Ranking interface variants of a minibinder against a DUF4304 protein

The target was a DUF4304 domain-containing protein from Bacteroidota. Its site spanned strands and loops that mixed acidic side chains with aromatic and other nonpolar ones.

Target sequence: MKKHRQIFDKIKELLSEQFGSDLNEYEEGAYLSIGESEIWISVDDSELTVGYGMNHKHYHYEYDDINEAVDKFFNLLTKKKRITEFYKGKYTYKNIAEIENSNGEFKELSTSLTWLFPYWRKTRSKTEIEPSLIDYSKIEKEILQIKNYAQQ

Starting binder, 67 residues: DFEEAKRRFLSQFLRLIENPDEKSAARFKNKYLEYKEKLSGEEFEELVEGLAEINPEAFEEFLRKVQ

Here is the predicted structure of the unmutated complex.
Amino acid sequence: MKKHRQIFDKIKELLSEQFGSDLNEYEEGAYLSIGESEIWISVDDSELTVGYGMNHKHYHYEYDDINEAVDKFFNLLTKKKRITEFYKGKYTYKNIAEIENSNGEFKELSTSLTWLFPYWRKTRSKTEIEPSLIDYSKIEKEILQIKNYAQQ
Amino acid sequence: DFEEAKRRFLSQFLRLIENPDEKSAARFKNKYLEYKEKLSGEEFEELVEGLAEINPEAFEEFLRKVQ
Repeated sequence: MKKHRQIFDKIKELLSEQFGSDLNEYEEGAYLSIGESEIWISVDDSELTVGYGMNHKHYHYEYDDINEAVDKFFNLLTKKKRITEFYKGKYTYKNIAEIENSNGEFKELSTSLTWLFPYWRKTRSKTEIEPSLIDYSKIEKEILQIKNYAQQ
Repeated sequence: DFEEAKRRFLSQFLRLIENPDEKSAARFKNKYLEYKEKLSGEEFEELVEGLAEINPEAFEEFLRKVQ
């Protein structure tokens, strides 16, 4: 079994323990999401994929550092996100997602745009903070064990 | 709230049509299945109508792939 699949299985075990029935499994267990959040992770024969909404990054088991995938995933899980939606009437045409770093500063995570919107209408925006799904301190030991395994 | 979730999901469909790729398609499909399971019949029907209004041909193609 390739290392990225072993890491995925360890993450799945942790998520099952922490979230129970809120853990959603699709694609015969190769795709996981948590509750109604935008956070997801998937695995195939060559890659681990970490995603937030439609934004995602691939980590190849041979050419990429799988430890970076682990870090990205657990940052999504344990950090606050700031979401700004831009809309005209009932149409949302732009969405900016940001993630809080260790300094409390929000850094861009993703931007989504669409082409179809009533451009002549007044633009409105709404910003909300999404809390972390779980405190880092609650799962710190398990995170470190997974990261140590990923470095081997 | 359902109206915010609907707006976001419809925008994600439009983004997928504009910038298709396999992982985004899988993510969208899995969210669609989640909503089918978790939303009320009325809410899910409204969501489906919104998708069809955006692009009926793309939505019909999507439905074939979900099956």

The binder's first helix ran past target Glu85, Met54 and Trp115, its second lay against target Tyr26, Trp40 and His56, and both reached target Glu38. All structures and binding effects here were predicted by a model, so none should be taken as an experimental result. Every mutation was in the binder, and each variant was built on the best design so far and compared with it.

Introducing R8M gave a large decline in predicted binding. Binder Arg8, in helix 1, had formed salt bridges with target Glu38 and Glu85, and the variant could not be placed reliably. Methionine is long but uncharged, which suggested that this acidic patch needed a positive partner.

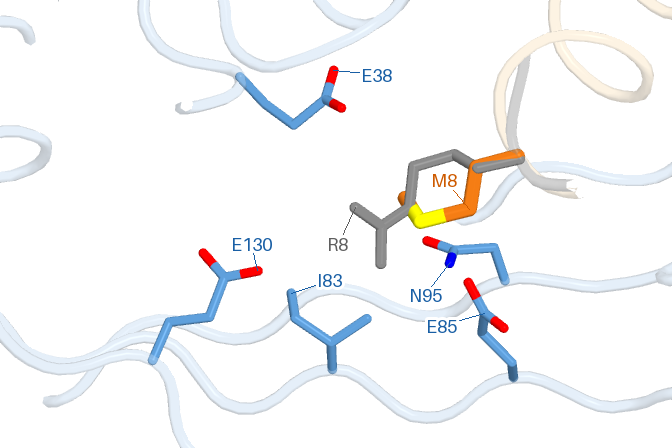
R8M overlaid on the earlier pose near target Glu38 and Glu85, with the old side chain gray, the new one orange and target residues blue. In every panel, a dashed line is a polar contact in that particular model; the text goes by what most predictions agree on, which may be fewer bonds.

The R8K+L16A+R27S variant was expected to bind far less tightly, and had no dependable pose. Lysine kept the charge at position 8, and binder Leu16 had only grazed target Met54. Binder Arg27, however, had lain against target Tyr31, Trp40 and Gly53 while pairing with Glu38. Serine's short reach was a plausible cause, though not an isolated one.

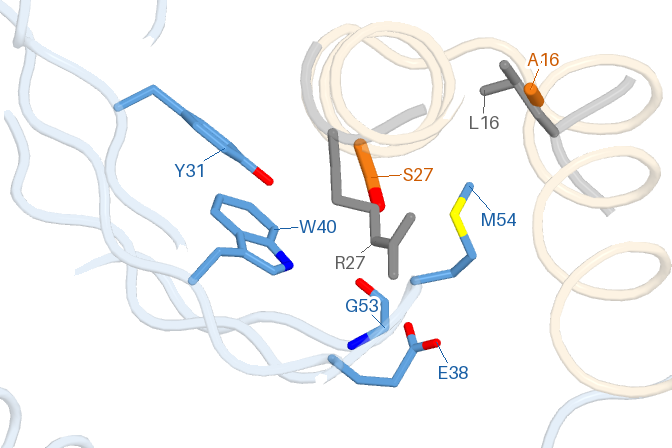
R27S and L16A on the earlier pose, with target Tyr31, Glu38, Trp40 and Met54.

The model suggested that R27L+K31D left affinity far lower, with no clear binding geometry. Leucine could not replace the salt bridge to target Glu38. Binder Lys31, also in helix 2, had hydrogen bonded to the backbone of target Glu36, so aspartate probably put a negative charge beside an acidic loop.

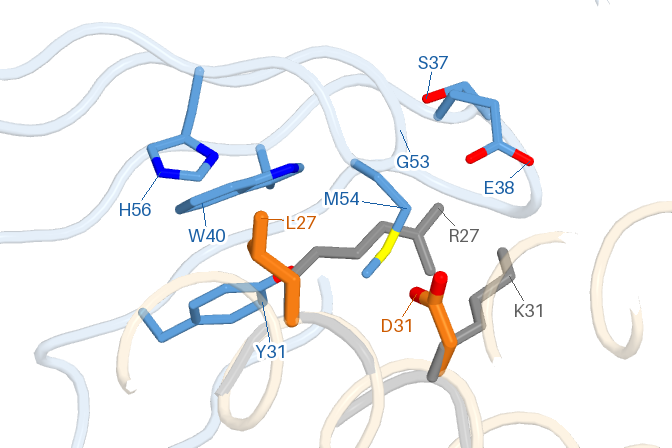
R27L and K31D on the earlier pose, near target Ser37, Glu38 and Trp40.

Against the target, R15K+K23Y+K31H was predicted to perform far worse. Binder Arg15 had hydrogen bonded to target Ser112, binder Lys23 had paired with target Asp44, and binder Lys31 had held the acidic loop. Giving up the two helix 2 charges may have mattered, but there was no trustworthy pose in which to check.

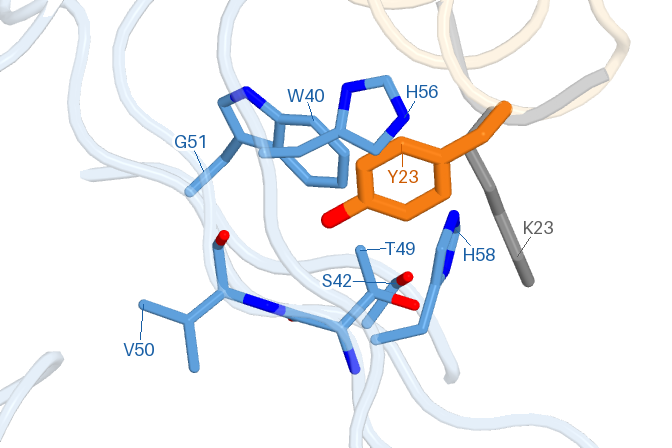
K23Y overlaid on the earlier pose, among target Trp40, Thr49, His56 and His58.

Between the starting design and E18R+K23G+K38E, the better predicted binder was the start, by a wide margin. Binder Glu18, Lys23 and Lys38 had contacted target Trp115, Asp44 and Asn24, respectively. The variant's placement was uncertain, and either charge reversal could have contributed, as could glycine, which removes the side chain and tends to loosen a helix.

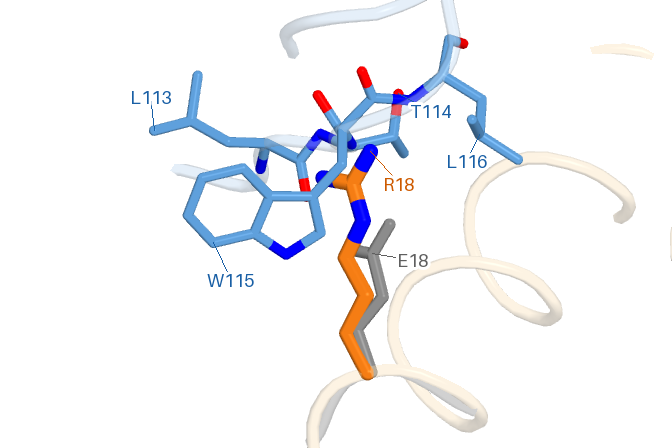
E18R on the earlier pose, beside target Thr114 and Trp115.

The computed verdict on E18Q+E34L was probably a better binder, and it became the best design so far. Binder Gln18 stayed against target Trp115 but lost the hydrogen bond to its backbone. Binder Leu34 rested on target Glu36, which the old glutamate had only brushed. Removing an acid from beside that loop plausibly helped, even though binder Lys38 lost its hydrogen bond to target Asn24.

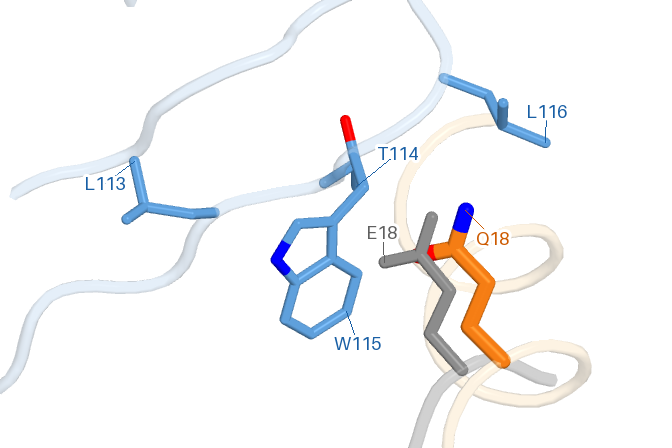
E18Q beside target Leu113, Thr114, Trp115 and Leu116.

Adding L14F+K31T+L33F to that design brought a steep drop in predicted binding and no reliable pose. Binder Lys31 had by then bonded to the backbone of target Glu36 and Ser37 and paired with Glu38, a job threonine seemed unable to do. The phenylalanines might also have been too bulky near target Thr114 and Tyr26.

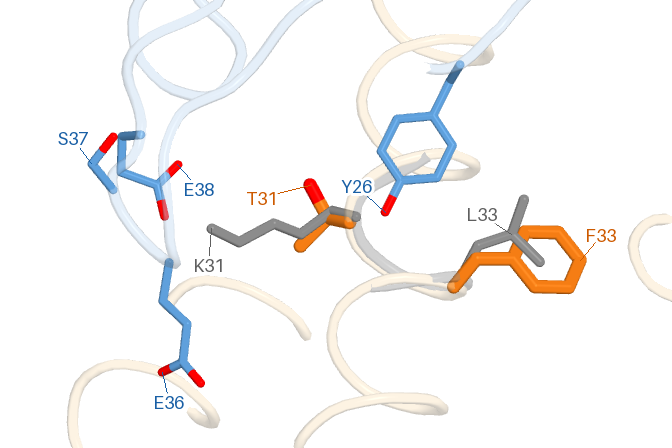
K31T and L33F on the earlier pose, with target Tyr26, Glu36, Ser37 and Glu38.

As modelled, K31A+I54T looked likely to bind much less tightly, and its position on the target was unresolved. Binder Ile54, in helix 3, had only skimmed target Tyr91. That made the loss of binder Lys31's hold on the acidic loop the likelier cause, although the mutations were not tested separately.

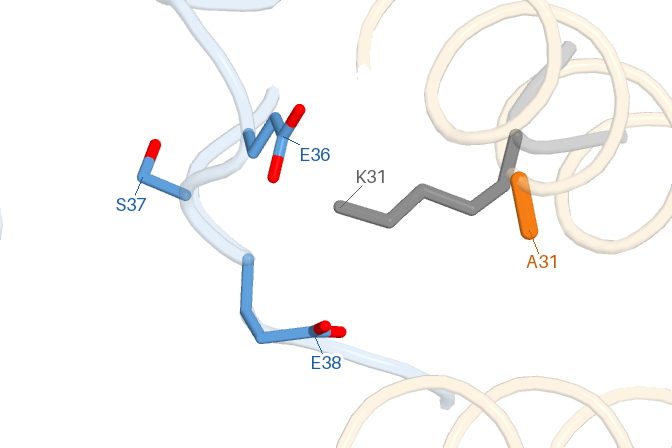
K31A on the earlier pose, facing target Glu36, Ser37 and Glu38.

For R7V+K31E, the model put affinity far lower and found no convincing complex. Binder Arg7 had lain along target Tyr87 and Lys90, which a short, branched valine would struggle to reach. Glutamate at position 31 presumably turned attraction to target Glu38 into repulsion.

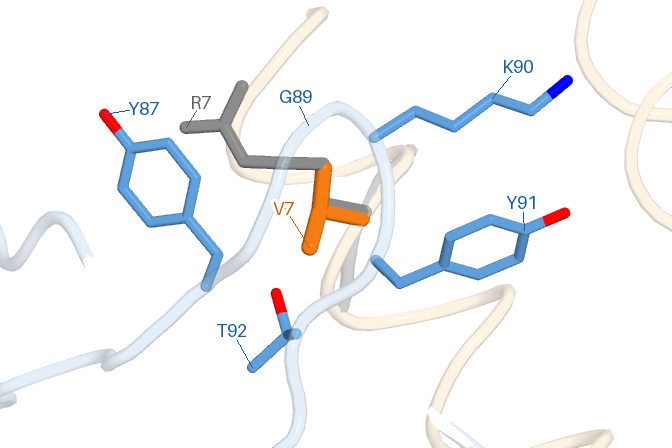
R7V overlaid on the earlier pose, near target Tyr87 and Lys90.

The R8E+N19I variant performed far worse in the predictions, again without a settled pose. Binder Asn19 sat in a loop with no lasting target contact, whereas binder Arg8 had paired with target Glu85. An acid facing an acid was the simplest reading, consistent with R8M.

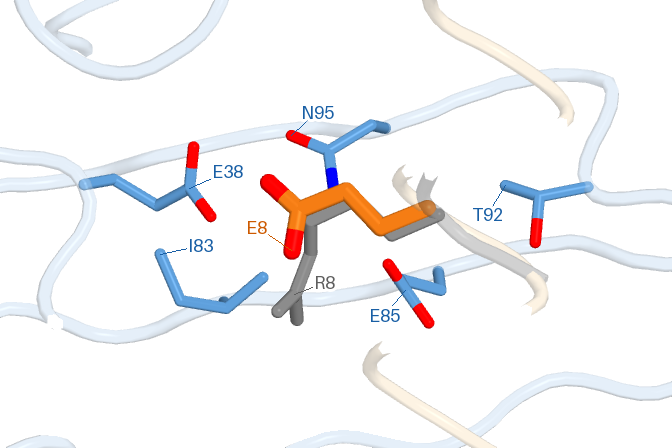
R8E on the earlier pose, near target Glu38, Ile83 and Glu85.

Of the best design so far and S24K, the former was by far the better predicted binder. Binder Ser24, in helix 2, had made only glancing contact with target Met54 and His56, so lost contacts did not explain the result. Lysine may have lacked room, but the variant could not be positioned well enough to tell.

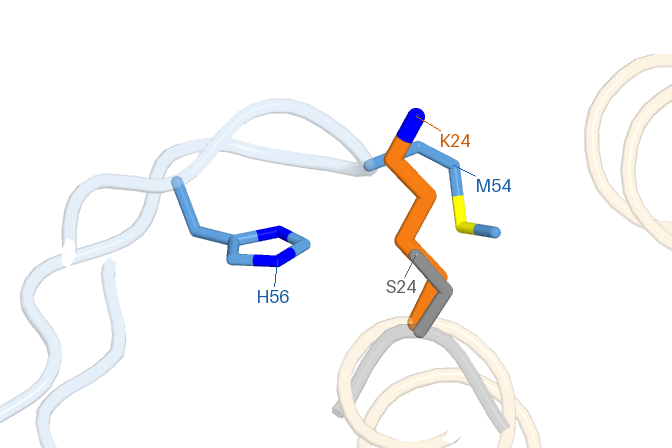
S24K on the earlier pose, beside target Met54 and His56.

R15Q was assessed as probably a much better binder in the model, and was carried forward. Binder Arg15, in helix 1, had lain against target Met54 and Ser112 and hydrogen bonded to Asn55, while glutamine rested on target Thr114. Those contacts did not account for so large a gain. Perhaps a shorter, neutral side chain suited this largely uncharged patch.

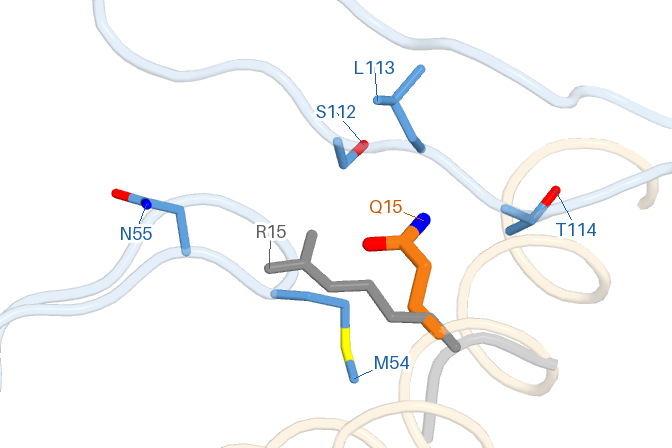
R15Q among target Met54, Asn55, Ser112 and Thr114.

With S24Y+R27K came a decline in predicted binding. Binder Tyr24 leaned on target Met54 and His56, but the hydrogen bonds to that histidine from binder Ser24 and Asp21 were gone. Binder Lys27 kept the salt bridge to target Glu38 while losing target Tyr31 and the bond to the Gly53 backbone. Either set of losses could have been responsible.

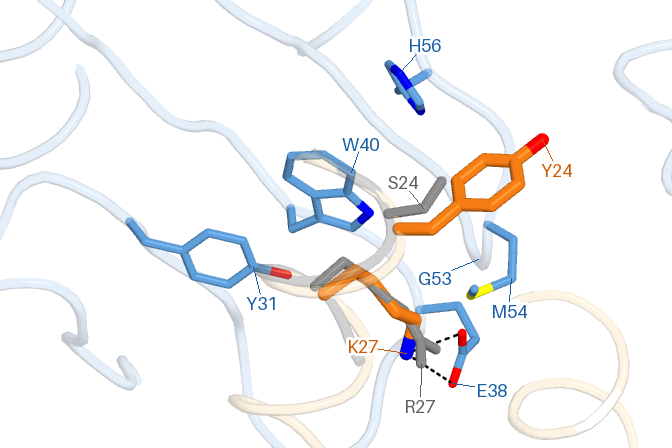
R27K and S24Y with target Glu38, Trp40, Met54 and His56.

Taken alone, Q18E was expected to bind about as tightly as the best design so far, so glutamine stayed. The restored glutamate hydrogen bonded to target Trp115 with no evident benefit. This reversal suggested that E34L had supplied the earlier gain from E18Q+E34L, although the background now included R15Q.

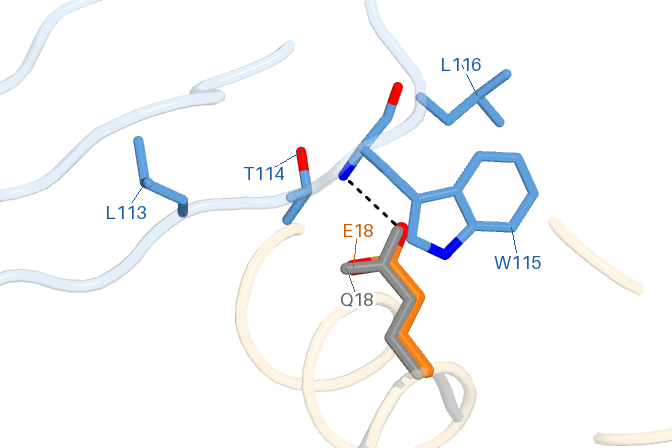
Q18E next to target Thr114 and Trp115.

The model indicated that E53F left affinity about where it was, and the mutation was not kept. Binder Glu53, in helix 3, had formed a salt bridge with target Lys90, whereas phenylalanine only grazed target Tyr91. That bridge apparently contributed little, as is common for charge pairs exposed to water.

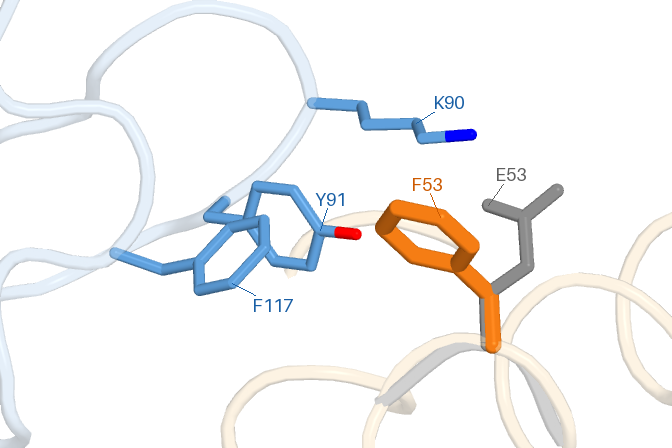
E53F near target Lys90, Tyr91 and Phe117.

Against the target, S24N+N30V fared far worse computationally. Binder Asn24 traded a hydrogen bond to target His56 for one to the Met54 backbone. Binder Val30 still lay on target Tyr26 and Tyr31 but lost asparagine's bond to Glu27. Binder Lys31 also let go of the acidic loop's backbone, suggesting that helix 2 sat less well.

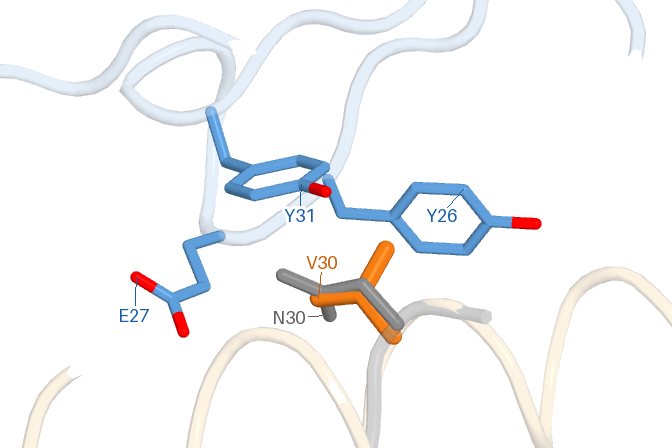
N30V against target Tyr26, Glu27 and Tyr31.

When R7L+N30W+K38W was set against the best design so far, the prediction strongly favored the existing design. Binder Leu7 scarcely reached target Tyr87 and Lys90, and binder Trp30 kept the contact with the target tyrosines but not the hydrogen bond to target Glu27. New contact between binder Trp38 and target Glu36 evidently did not compensate.

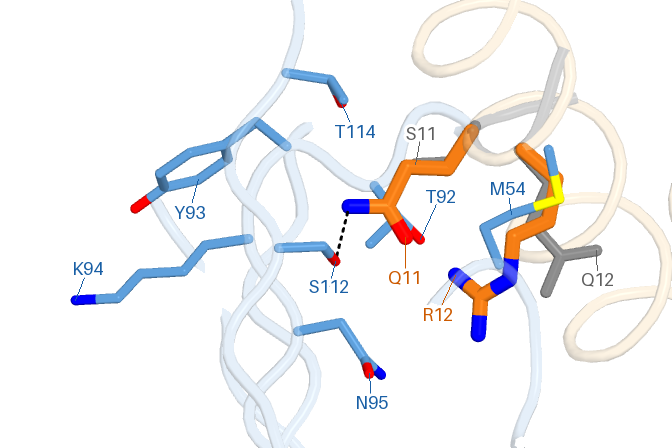
N30W among target Asn24, Tyr26, Glu27 and Tyr31.

The prediction for R8Y+S11Q+Q12R was probably a much worse binder. Binder Tyr8 touched target Glu85 without a salt bridge, binder Gln11 swapped a hydrogen bond to the target Thr92 backbone for one to Ser112, and binder Arg12 lost glutamine's bond to target Glu38. Binder Arg7 picked up target Glu85, but that was seemingly too little to offset the combined disruption.

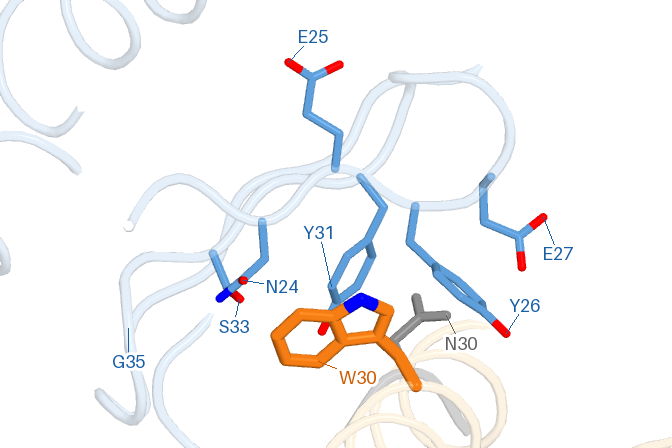
S11Q and Q12R with target Met54, Thr92, Ser112 and Thr114.

Introducing E4R+R27Y+L34F improved predicted binding, and all three were kept. Binder Glu4 had paired with target Lys126 but sat near the target acids Glu85 and Glu128, whereas arginine formed salt bridges with target Glu128 and Glu130. Binder Tyr27 hydrogen bonded to target Glu38 and, like the arginine before it, lay against Trp40, Gly53 and Met54. Binder Phe34 extended leucine's contact with target Glu36 to Asn24 and Gly35. Meanwhile binder Arg8 switched to target Glu38, and binder Arg7 took over target Glu85. Better charge matching and broader packing both seemed plausible, but no single mutation could be credited.

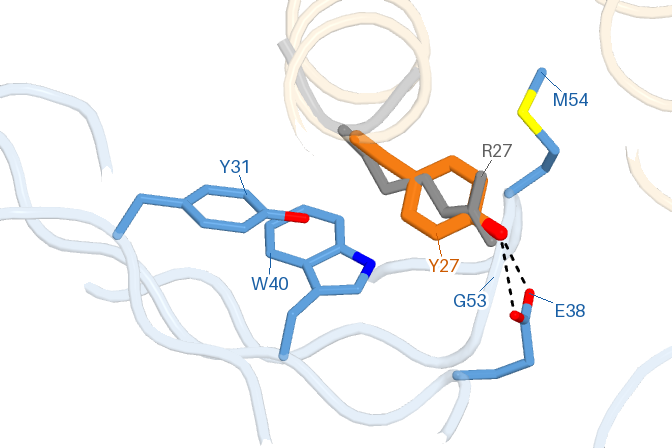
R27Y among target Tyr31, Glu38, Trp40, Gly53 and Met54.

That variant was the best overall. It carried E4R+R15Q+E18Q+R27Y+E34F relative to the start and was predicted to bind far better, with a confidently modelled interface.

Final sequence: DFERAKRRFLSQFLQLIQNPDEKSAAYFKNKYLFYKEKLSGEEFEELVEGLAEINPEAFEEFLRKVQ

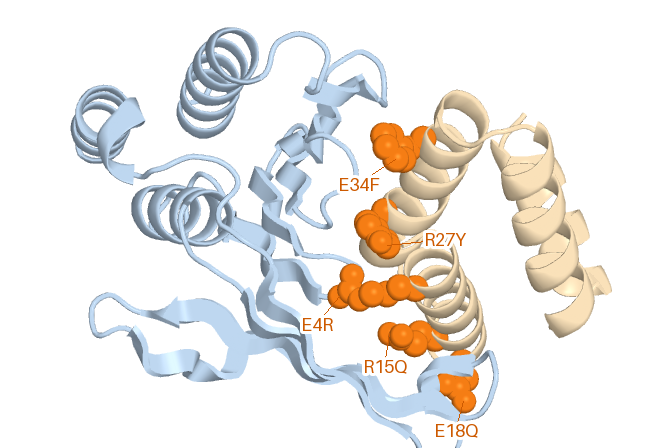
The final complex, with the target pale blue, the binder pale orange and side chains that differ from the start as orange spheres.

Overall, the predictions favored positive side chains opposite the target's acids. The clearest case was binder Arg8, near target Glu38 and Glu85. Binder Lys31 at the acidic loop came next, since every variant replacing it fared far worse, though always with other mutations present. Binder Arg4, Arg7 and Lys23 fitted the same pattern, also on evidence from combinations.

Between those charges, the predictions favored neutral polar residues on the binder: glutamine at 15 by target Met54 and Thr114, a small serine at 24 by target His56 and, less certainly, Ser11, Gln12 and Asn30 with their hydrogen bonds. Binder position 27 did best with a large side chain that could both cover target Trp40 and bond to Glu38, and position 34 with a hydrophobic one. Positions 18 and 53 tolerated the single swaps tried. The changes to avoid, as modelled, were removing or reversing the charge at binder 8 or 31, enlarging 24, shortening 27, and trading the hydrogen bond at 30 for hydrophobic contact alone.